# Substitutions in a Minibinder Against Thioredoxin

Our target is thioredoxin from Desulfohalobiaceae.

Target sequence: MRTGEHGAEIKDLIASGVTLLDFSASWCGPCKAVEPVIEQLSQSYAGKAVIKKIDIDQHRDLAVQMGIQSVPTLIVFKDGQEKKRLIGAQSKDALQKALDAALS

Starting binder sequence: SRRWRELLRMAREQLELIRRLGLDAEEVQGQFGVQVREVDGEIVISIAQGNRWILLEEETLTEEQYRIARRNLRRLIRYLREQQ

The predicted pose of the binder on its target:
């Protein structure tokens, strides 16, 4: 996705409900380690939360706007508000806790 | 800054060596905990640290980040020169 235009679409996406953004890069080994967890969560939270992977090389403006200084960085939003920011590769349990807290 | 310009010079040197050797940049750089990419005409440098990769920025470059980046790039350049 290109910067700017797609950043506006992502901003609209997080405006309501619970959303997990996974800021990532193709060259990032720890990011690849998180991918199976993200896939599992996408399936188990279908209809409850939106889970979206953001490539920082494709969305540089958004990454700057969100203050992304490392990858992976995972951010949970509820109704447009950042609720949790998780730095580095994360376990399924850690991400589940963050999502469940935002849903409760 | 002088530190950032040094890092950029090293980043360009290893890219040229990688190109001449016909190596996969992403793969060989990763072996040394550094990634150098050209995105929208800019050189972007990242370093491995723990369970993440730090995205270096000229304006916020810390002493620790500079030392790690410089060390990793020097090790990579040494390795590449030995492959010639």
């Amino acid at each position: 996705m290109r910067t700017g235009e797609h950043g506006a679409e992502i901003k609209d996406l997080i405006a309501s409900g619970v959303t997990l953004l996974d800021f990532s890069a193709s060259w990032c080994g720890p990011c690849k380690a998180v991918e199976p967890v993200i896939e599992q969560l996408s399936q188990s939270y279908a209809g409850k939360a939106v889970i979206k992977k953001i490539d920082i090389d494709q969305h540089r403006d958004l990454a700057v706007q969100m203050g992304i200084q490392s990858v992976p960085t995972l951010i949970v939003f509820k109704d447009g508000q950042e609720k949790k920011r998780l730095i580095g590769a994360q376990s399924k349990d850690a991400l589940q806790k963050a999502l469940d807290a935002a849903l409760s | 800054s002088r530190r950032w310009r040094e890092l950029l010079r090293m980043a360009r040197e290893q890219l040229e060596l990688i190109r001449r050797l016909g190596l996969d940049a992403e793969e060989v750089q990763g072996q040394f905990g550094v990634q150098v990419r050209e995105v929208d005409g800019e050189i972007v440098i990242s370093i491995a640290q723990g369970n993440r990769w730090i995205l270096l920025e000229e304006e916020t470059l810390t002493e620790e980040q500079y030392r790690i980046a410089r060390r990793n790039l020097r090790r990579l350049i040494r390795y590449l020169r030995e492959q010639q």

Every structure and outcome we discuss is a computed prediction, and none has been tested by experiment.

## 1. V39G/S46N

We change the binder by V39G/S46N, and what follows is a predicted impairment of binding. Both positions lie on strands. V39 makes a backbone hydrogen bond to target R60, whereas glycine holds no steady contact, perhaps because it loosens the strand. N46 rests against target W27 as the serine does, but binder L55 loses that ring. We keep the starting design.

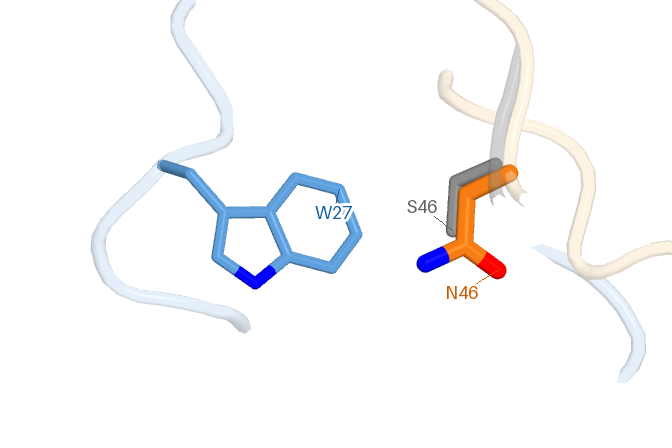
S46N beside target W27, with the old side chain in gray, the new one in orange and target residues in blue. Here and below, any dashes link polar atoms that lie close in one sampled model; the description keeps to bonds found in a majority of the models.

## 2. R37F/N51Q/R52L/W53M

In the R37F/N51Q/R52L/W53M mutant, the predicted bond with the target is far weaker than in the best design so far. No reliable binding arrangement emerges, so consider what we give up. R37 forms a salt bridge with target D57, N51 hydrogen-bonds to target A89, and R52 lies against target S70 and I87. W53 covers target W27, C28 and P30, a patch that plausibly suits a broad ring better than a flexible methionine.

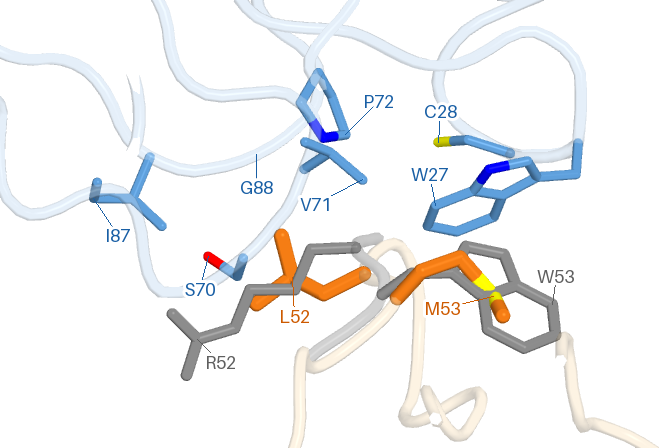
W53M and R52L, with target residues including W27, C28, S70 and I87.

## 3. R20E/V44H/N51D/R52Q

After R20E/V44H/N51D/R52Q, the modelled interface is plausibly more stable. On the second strand, V44 only grazes target R60, while histidine packs against R60 and D57 and hydrogen-bonds to D57. A polar ring seems well suited to that charged pair. On the third strand, Q52 adds a hydrogen bond to target S70. D51 gives up the bonds to target A89, and helical position 20 makes no steady contact before or after.

Elsewhere, binder E26 and E57 gain salt bridges to target K32 and R60, respectively, while binder V39 and E42 lose their bonds to R60. We cannot credit any one substitution, and we carry all four forward as the best design so far.

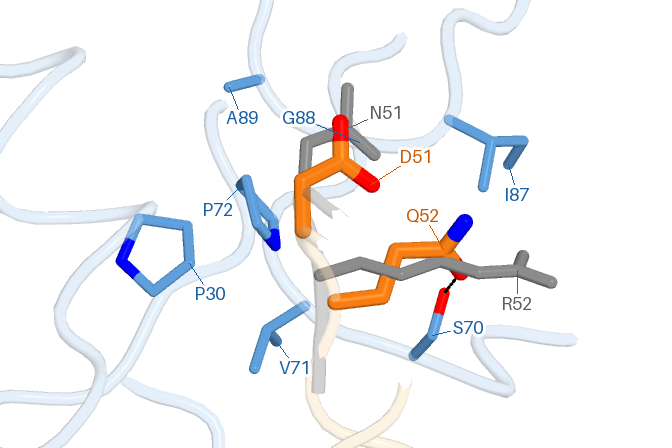
R52Q and N51D, with target residues including S70, G88 and A89.

## 4. H44S/D51E/Q52Y/L55Q

With H44S/D51E/Q52Y/L55Q, the predicted consequence is a severe impairment of binding. The model cannot place this binder with confidence. We have replaced both side chains that just gained hydrogen bonds, H44 and Q52, and lengthened the lightly engaged D51. We have also put a polar amide where L55 meets target I56 and V71, which probably prefer a hydrophobic neighbor.

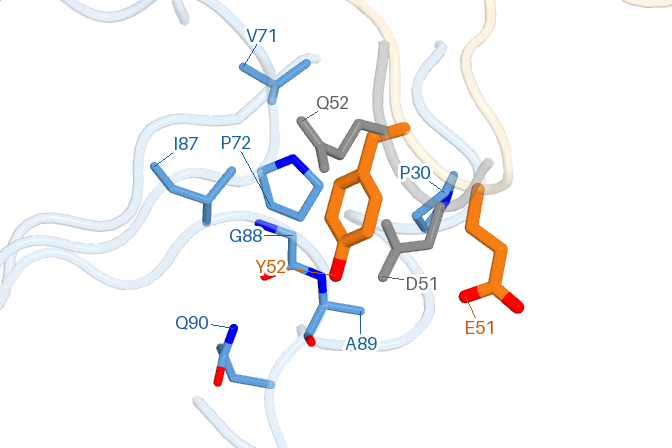
Q52Y and D51E near target P30, I87 and G88, with the mutant laid onto the earlier design's pose.

## 5. R37H/S46I

The R37H/S46I mutant is predicted to hold the target much more weakly than the best design so far. Both new side chains still touch target W27, but H37 lacks the arginine's contact with target D57. Binder H44 also loses its hydrogen bond to D57, and binder E26 its salt bridge to target K32. Touching W27 is apparently not enough when the surrounding polar contacts go.

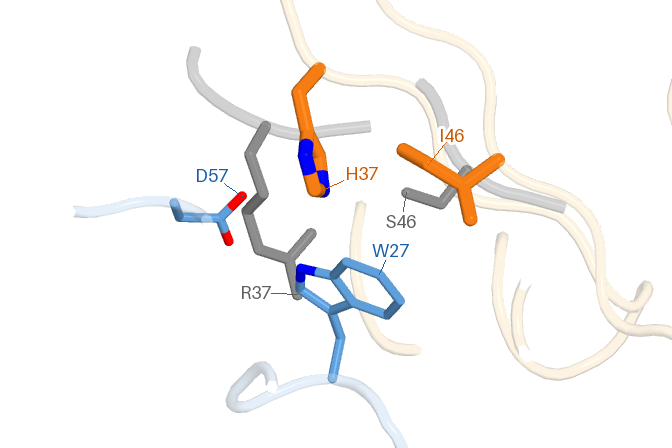
R37H and S46I beside target W27 and D57.

## 6. Q35E/V39L/D51M/E57R

Q35E/V39L/D51M/E57R leaves a modelled interface that is plausibly less stable. E35 stays on target W27, L39 reaches target D57, and M51, in a loop, makes a backbone hydrogen bond with target A89. But reversing the charge at binder position 57 removes the salt bridge to target R60, and binder R37 and H44 lose their packing and hydrogen bond, respectively, with D57. The new contacts seem not to repay those losses.

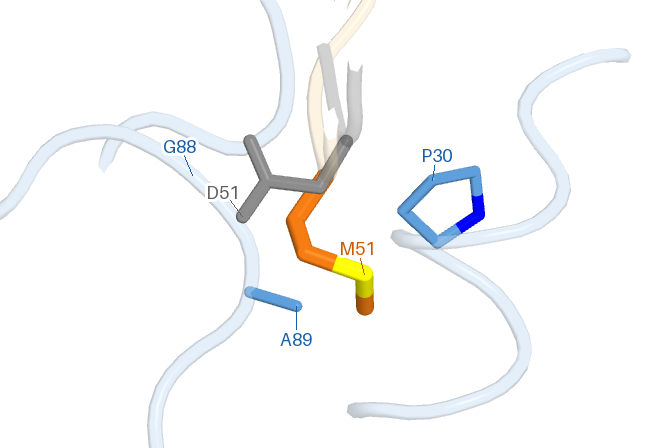
D51M beside target P30, G88 and A89.

## 7. R37K/Q52S/I54V/L55W

Next we make R37K/Q52S/I54V/L55W, and predicted binding suffers greatly. K37 forms a salt bridge with target D57, V54 packs against target Q69, and W55 spreads onto target R60, A63 and I68. Against that, the short S52 loses the hydrogen bond to target S70, and binder E26 loses its bridge to target K32. The contacts do not readily explain so large a decline; touching more of the target need not mean fitting it better.

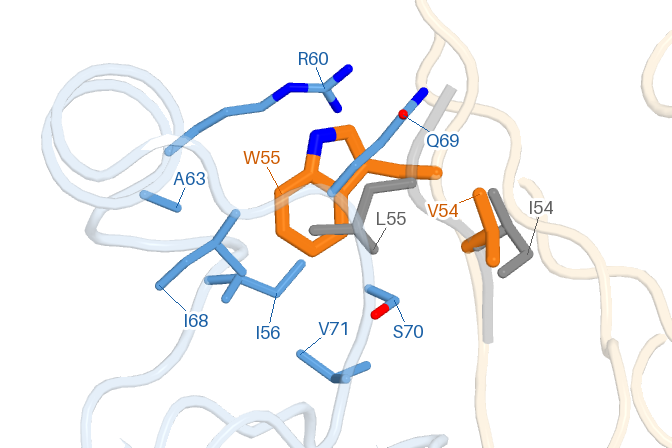
L55W and I54V, with target residues including I56, R60, I68 and Q69.

## 8. E26F/R37M/D51Y/Q52Y

For E26F/R37M/D51Y/Q52Y, we predict a far weaker bond than in the best design so far. No dependable pose appears. Phenylalanine cannot reproduce the salt bridge from helical E26 to target K32, and methionine removes a positive charge beside target D57. The two tyrosines add bulk near target S70 and G88, though we cannot tell which change matters most.

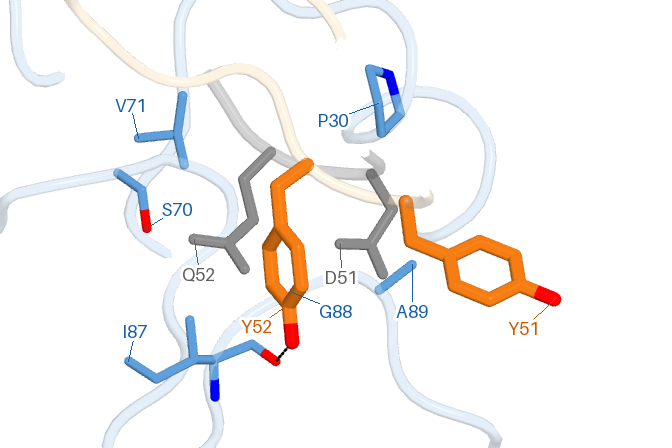
Q52Y and D51Y, with target residues including P30, S70 and G88.

## 9. E26P/Q52E/L55A/L56M

After E26P/Q52E/L55A/L56M, the predicted interface is plausibly much less stable. Again the binder's placement is uncertain. Proline removes the charge facing target K32 and may distort its helix, E52 puts a charge beside target S70, and alanine removes most of the side chain that meets target I56. M56 replaces a loop leucine whose backbone hydrogen-bonds to target R60.

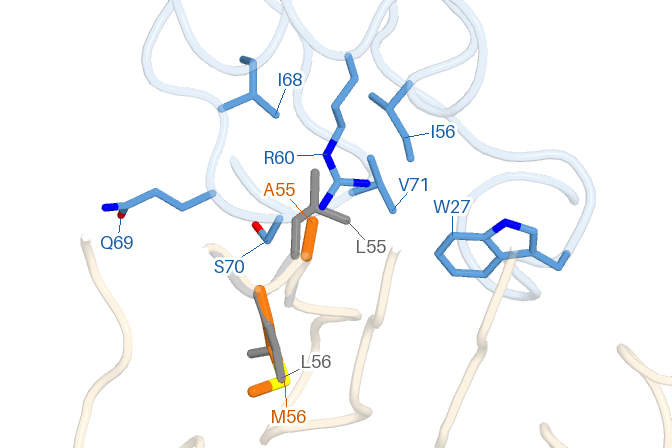
L55A and L56M near target I56, R60 and Q69, with the mutant laid onto the earlier design's pose.

## 10. E26W/L55Q/L56N/E57I

We change the binder by E26W/L55Q/L56N/E57I, and the prediction is a major loss of binding. There is no trustworthy complex to inspect. The two glutamates that pair with target K32 and R60 are gone, and two adjacent leucines become polar. Both mutants carrying L55Q have fared badly, which fits a need for hydrophobic packing there without proving it.

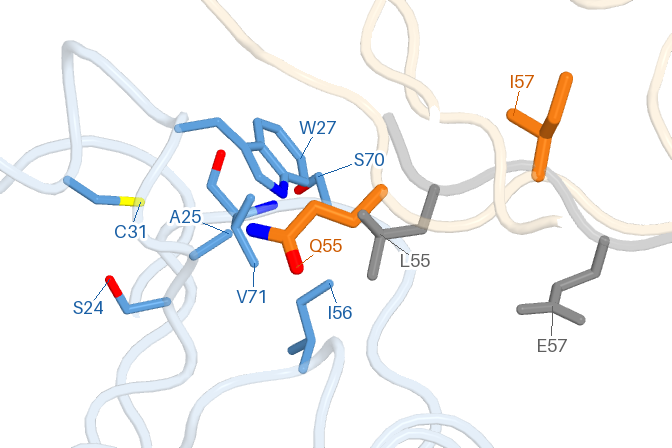
L55Q and E57I, with target residues including W27, I56 and V71 and the mutant laid onto the earlier design's pose.

## 11. D51Y/Q52F/I54V/E57M

In the D51Y/Q52F/I54V/E57M mutant, the computed bond is weaker than in the best design so far. Y51 and V54 only brush the target, much like the residues they replace. F52 still lies against target S70, but its ring has no polar group to keep the hydrogen bond. M57 trades the salt bridge with target R60 for packing against target V64.

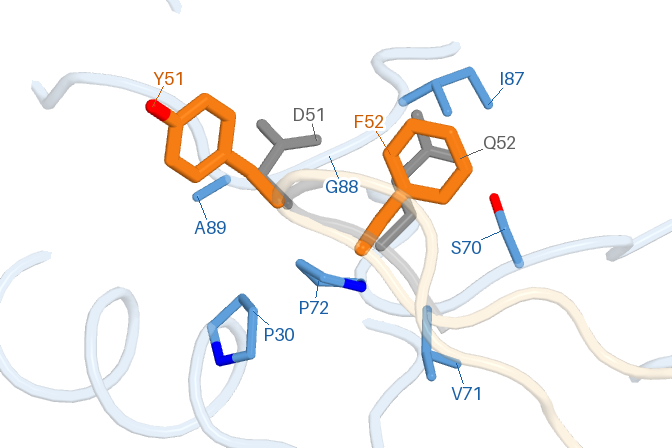
Q52F and D51Y, with target residues including P30, S70 and P72.

## 12. L55F/E57L

With L55F/E57L, the modelled interface is plausibly less stable. F55 keeps the backbone hydrogen bond with target Q69 but shifts its packing from target V71 to I68. L57 meets target V64 instead of pairing with R60, and binder R37 slips off target D57. An aromatic ring at position 55 may fit less well than leucine, although the second substitution clouds that reading.

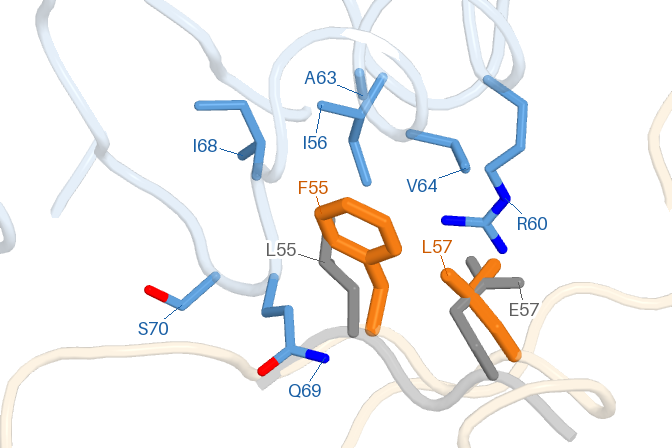
L55F and E57L, with target residues including I56, R60, V64 and I68.

## 13. R5E/E57I

We introduce R5E/E57I, and what follows is a predicted enhancement of binding. Position 5, on the first helix, has no steady target contact with either side chain. I57 gives up the salt bridge to target R60 and only skims target V64 and I68, while binder L55 loses its packing on target S70 and V71.

These contacts do not explain the gain. They do suggest that the bridge is dispensable, so we should hesitate to blame its loss for earlier setbacks. Both substitutions go forward in the best design so far.

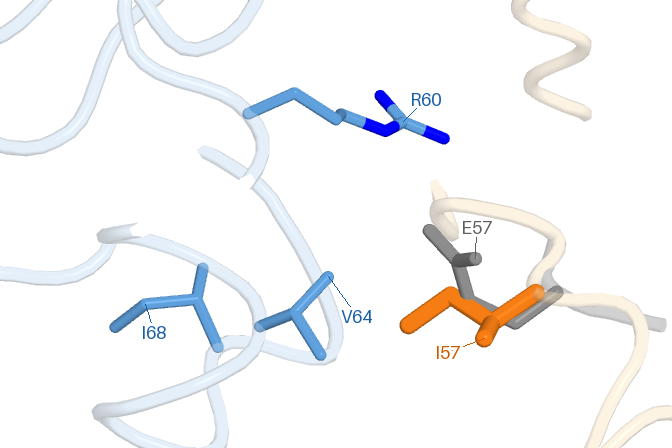
E57I beside target R60, V64 and I68.

## 14. V39A/Q52V

The V39A/Q52V mutant is expected to bind more weakly than the best design so far. Alanine loses the valine's faint contact with target D57 and Q58, and binder H44 no longer packs against D57. V52 still touches target S70, but loses both the hydrogen bond and the contact with target G88. Once more, a nonpolar side chain seems a poor stand-in for this glutamine.

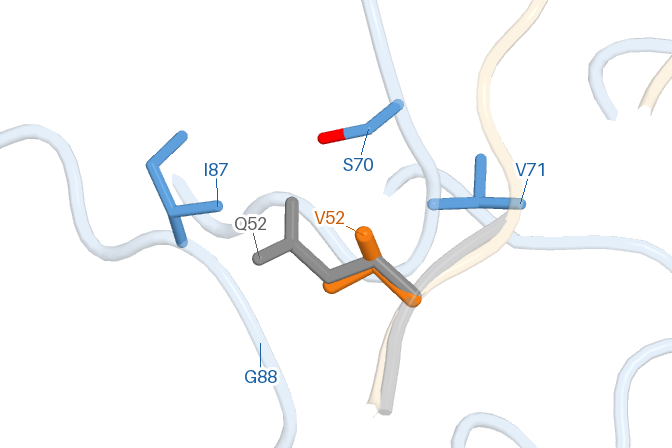
Q52V beside target S70, V71, I87 and G88.

## 15. Q35R/R37E/Q52K/L55W

After Q35R/R37E/Q52K/L55W, the predicted interface is plausibly far less stable. The model settles on no convincing pose. Q35 and R37 both rest on target W27, and E37 would bring a negative charge next to target D57, where we expect repulsion. We have also replaced the glutamine bonded to target S70 and enlarged the side chain facing target I56.

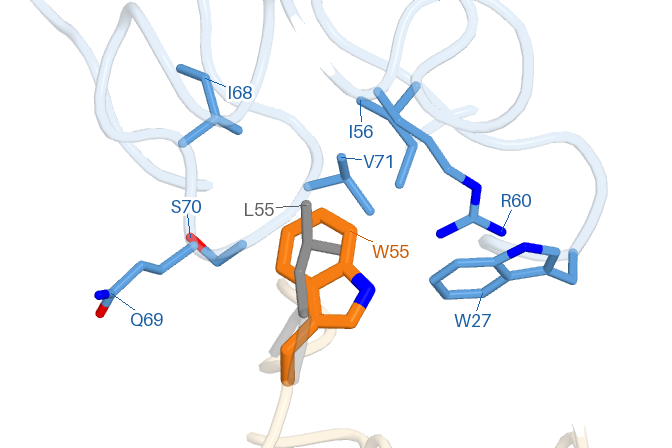
L55W, with target residues including W27, I56, I68 and Q69.

## 16. E26I/S46I

We change the binder by E26I/S46I, and predicted binding is sharply impaired. Both isoleucines touch target W27, but the salt bridge to target K32 disappears and the binder shifts. Binder H44 leaves target D57 and L55 leaves target I56, despite a new bridge from binder R37 to D57. Both S46I mutants lose the histidine's hydrogen bond, so a larger, branched side chain at 46 may disturb the fit.

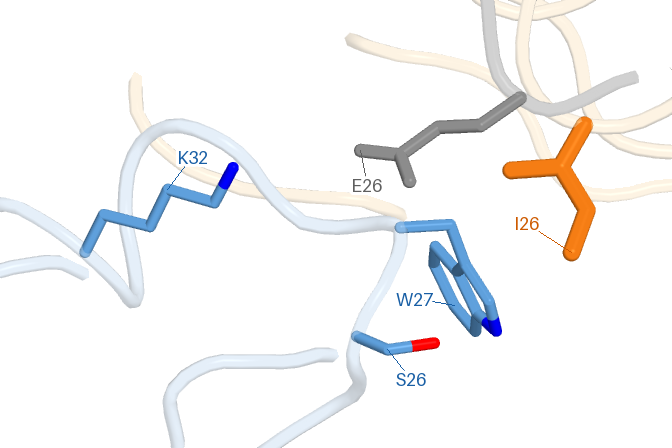
E26I beside target S26, W27 and K32.

## 17. E26R/D51L/L56I/I57G

In the E26R/D51L/L56I/I57G mutant, the predicted bond is far weaker than in the best design so far. R26 keeps target W27 and hydrogen-bonds to target S26, but cannot pair with the positive K32. L51 gains a backbone hydrogen bond with target A89. In the loop after the third strand, binder I56 and G57 make no steady contact, so the backbone bond to target R60 goes. Binder H44 also switches its hydrogen bond from target D57 to R60.

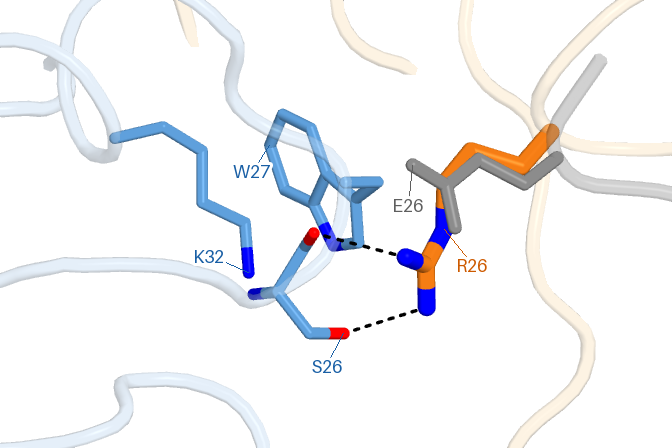
E26R beside target S26, W27 and K32.

## What the predictions favor

Our best design overall is mutant 13, carrying R5E/R20E/V44H/N51D/R52Q/E57I. It is predicted to bind better than the starting design, and its interface is modelled with confidence.

Final binder sequence: SRRWEELLRMAREQLELIRELGLDAEEVQGQFGVQVREVDGEIHISIAQGDQWILLIEETLTEEQYRIARRNLRRLIRYLREQQ

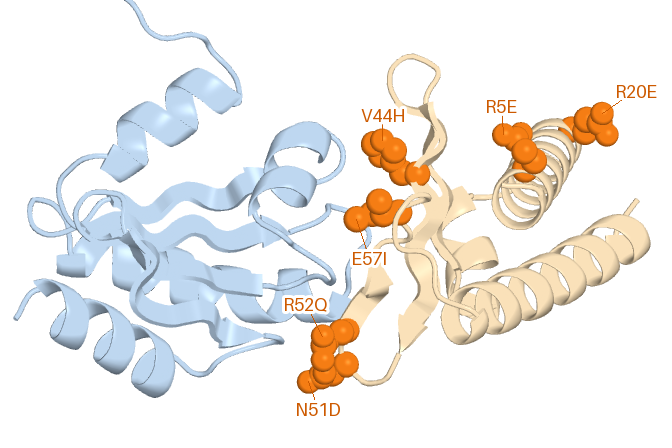
The whole final complex, with the target in pale blue, the binder in pale orange and side chains that differ from the start as orange spheres.

So what does this thioredoxin want? Every mutant combines substitutions, so our preferences for single positions are inferences.

The predictions favor surrounding target W27 with binder E26, Q35, R37, S46 and W53, keeping a small side chain at 46 and a broad aromatic one at 53. They favor a third strand whose backbone pairs with target V71 and Q69 through W53 and L55. Leucine at 55 suits target I56, and the backbone of binder L56 adds a hydrogen bond to target R60.

Around that core, they favor well-placed polar groups: glutamate at 26 for target K32, arginine at 37 and histidine at 44 for target D57, and glutamine at 52 for target S70. Binder position 57 can do without a salt bridge.

They argue against replacing E26 or R37, enlarging S46 to isoleucine, putting a nonpolar side chain at 52, or making position 55 aromatic, polar or tiny. Extra contacts elsewhere do not rescue predicted binding in any mutant that makes those changes.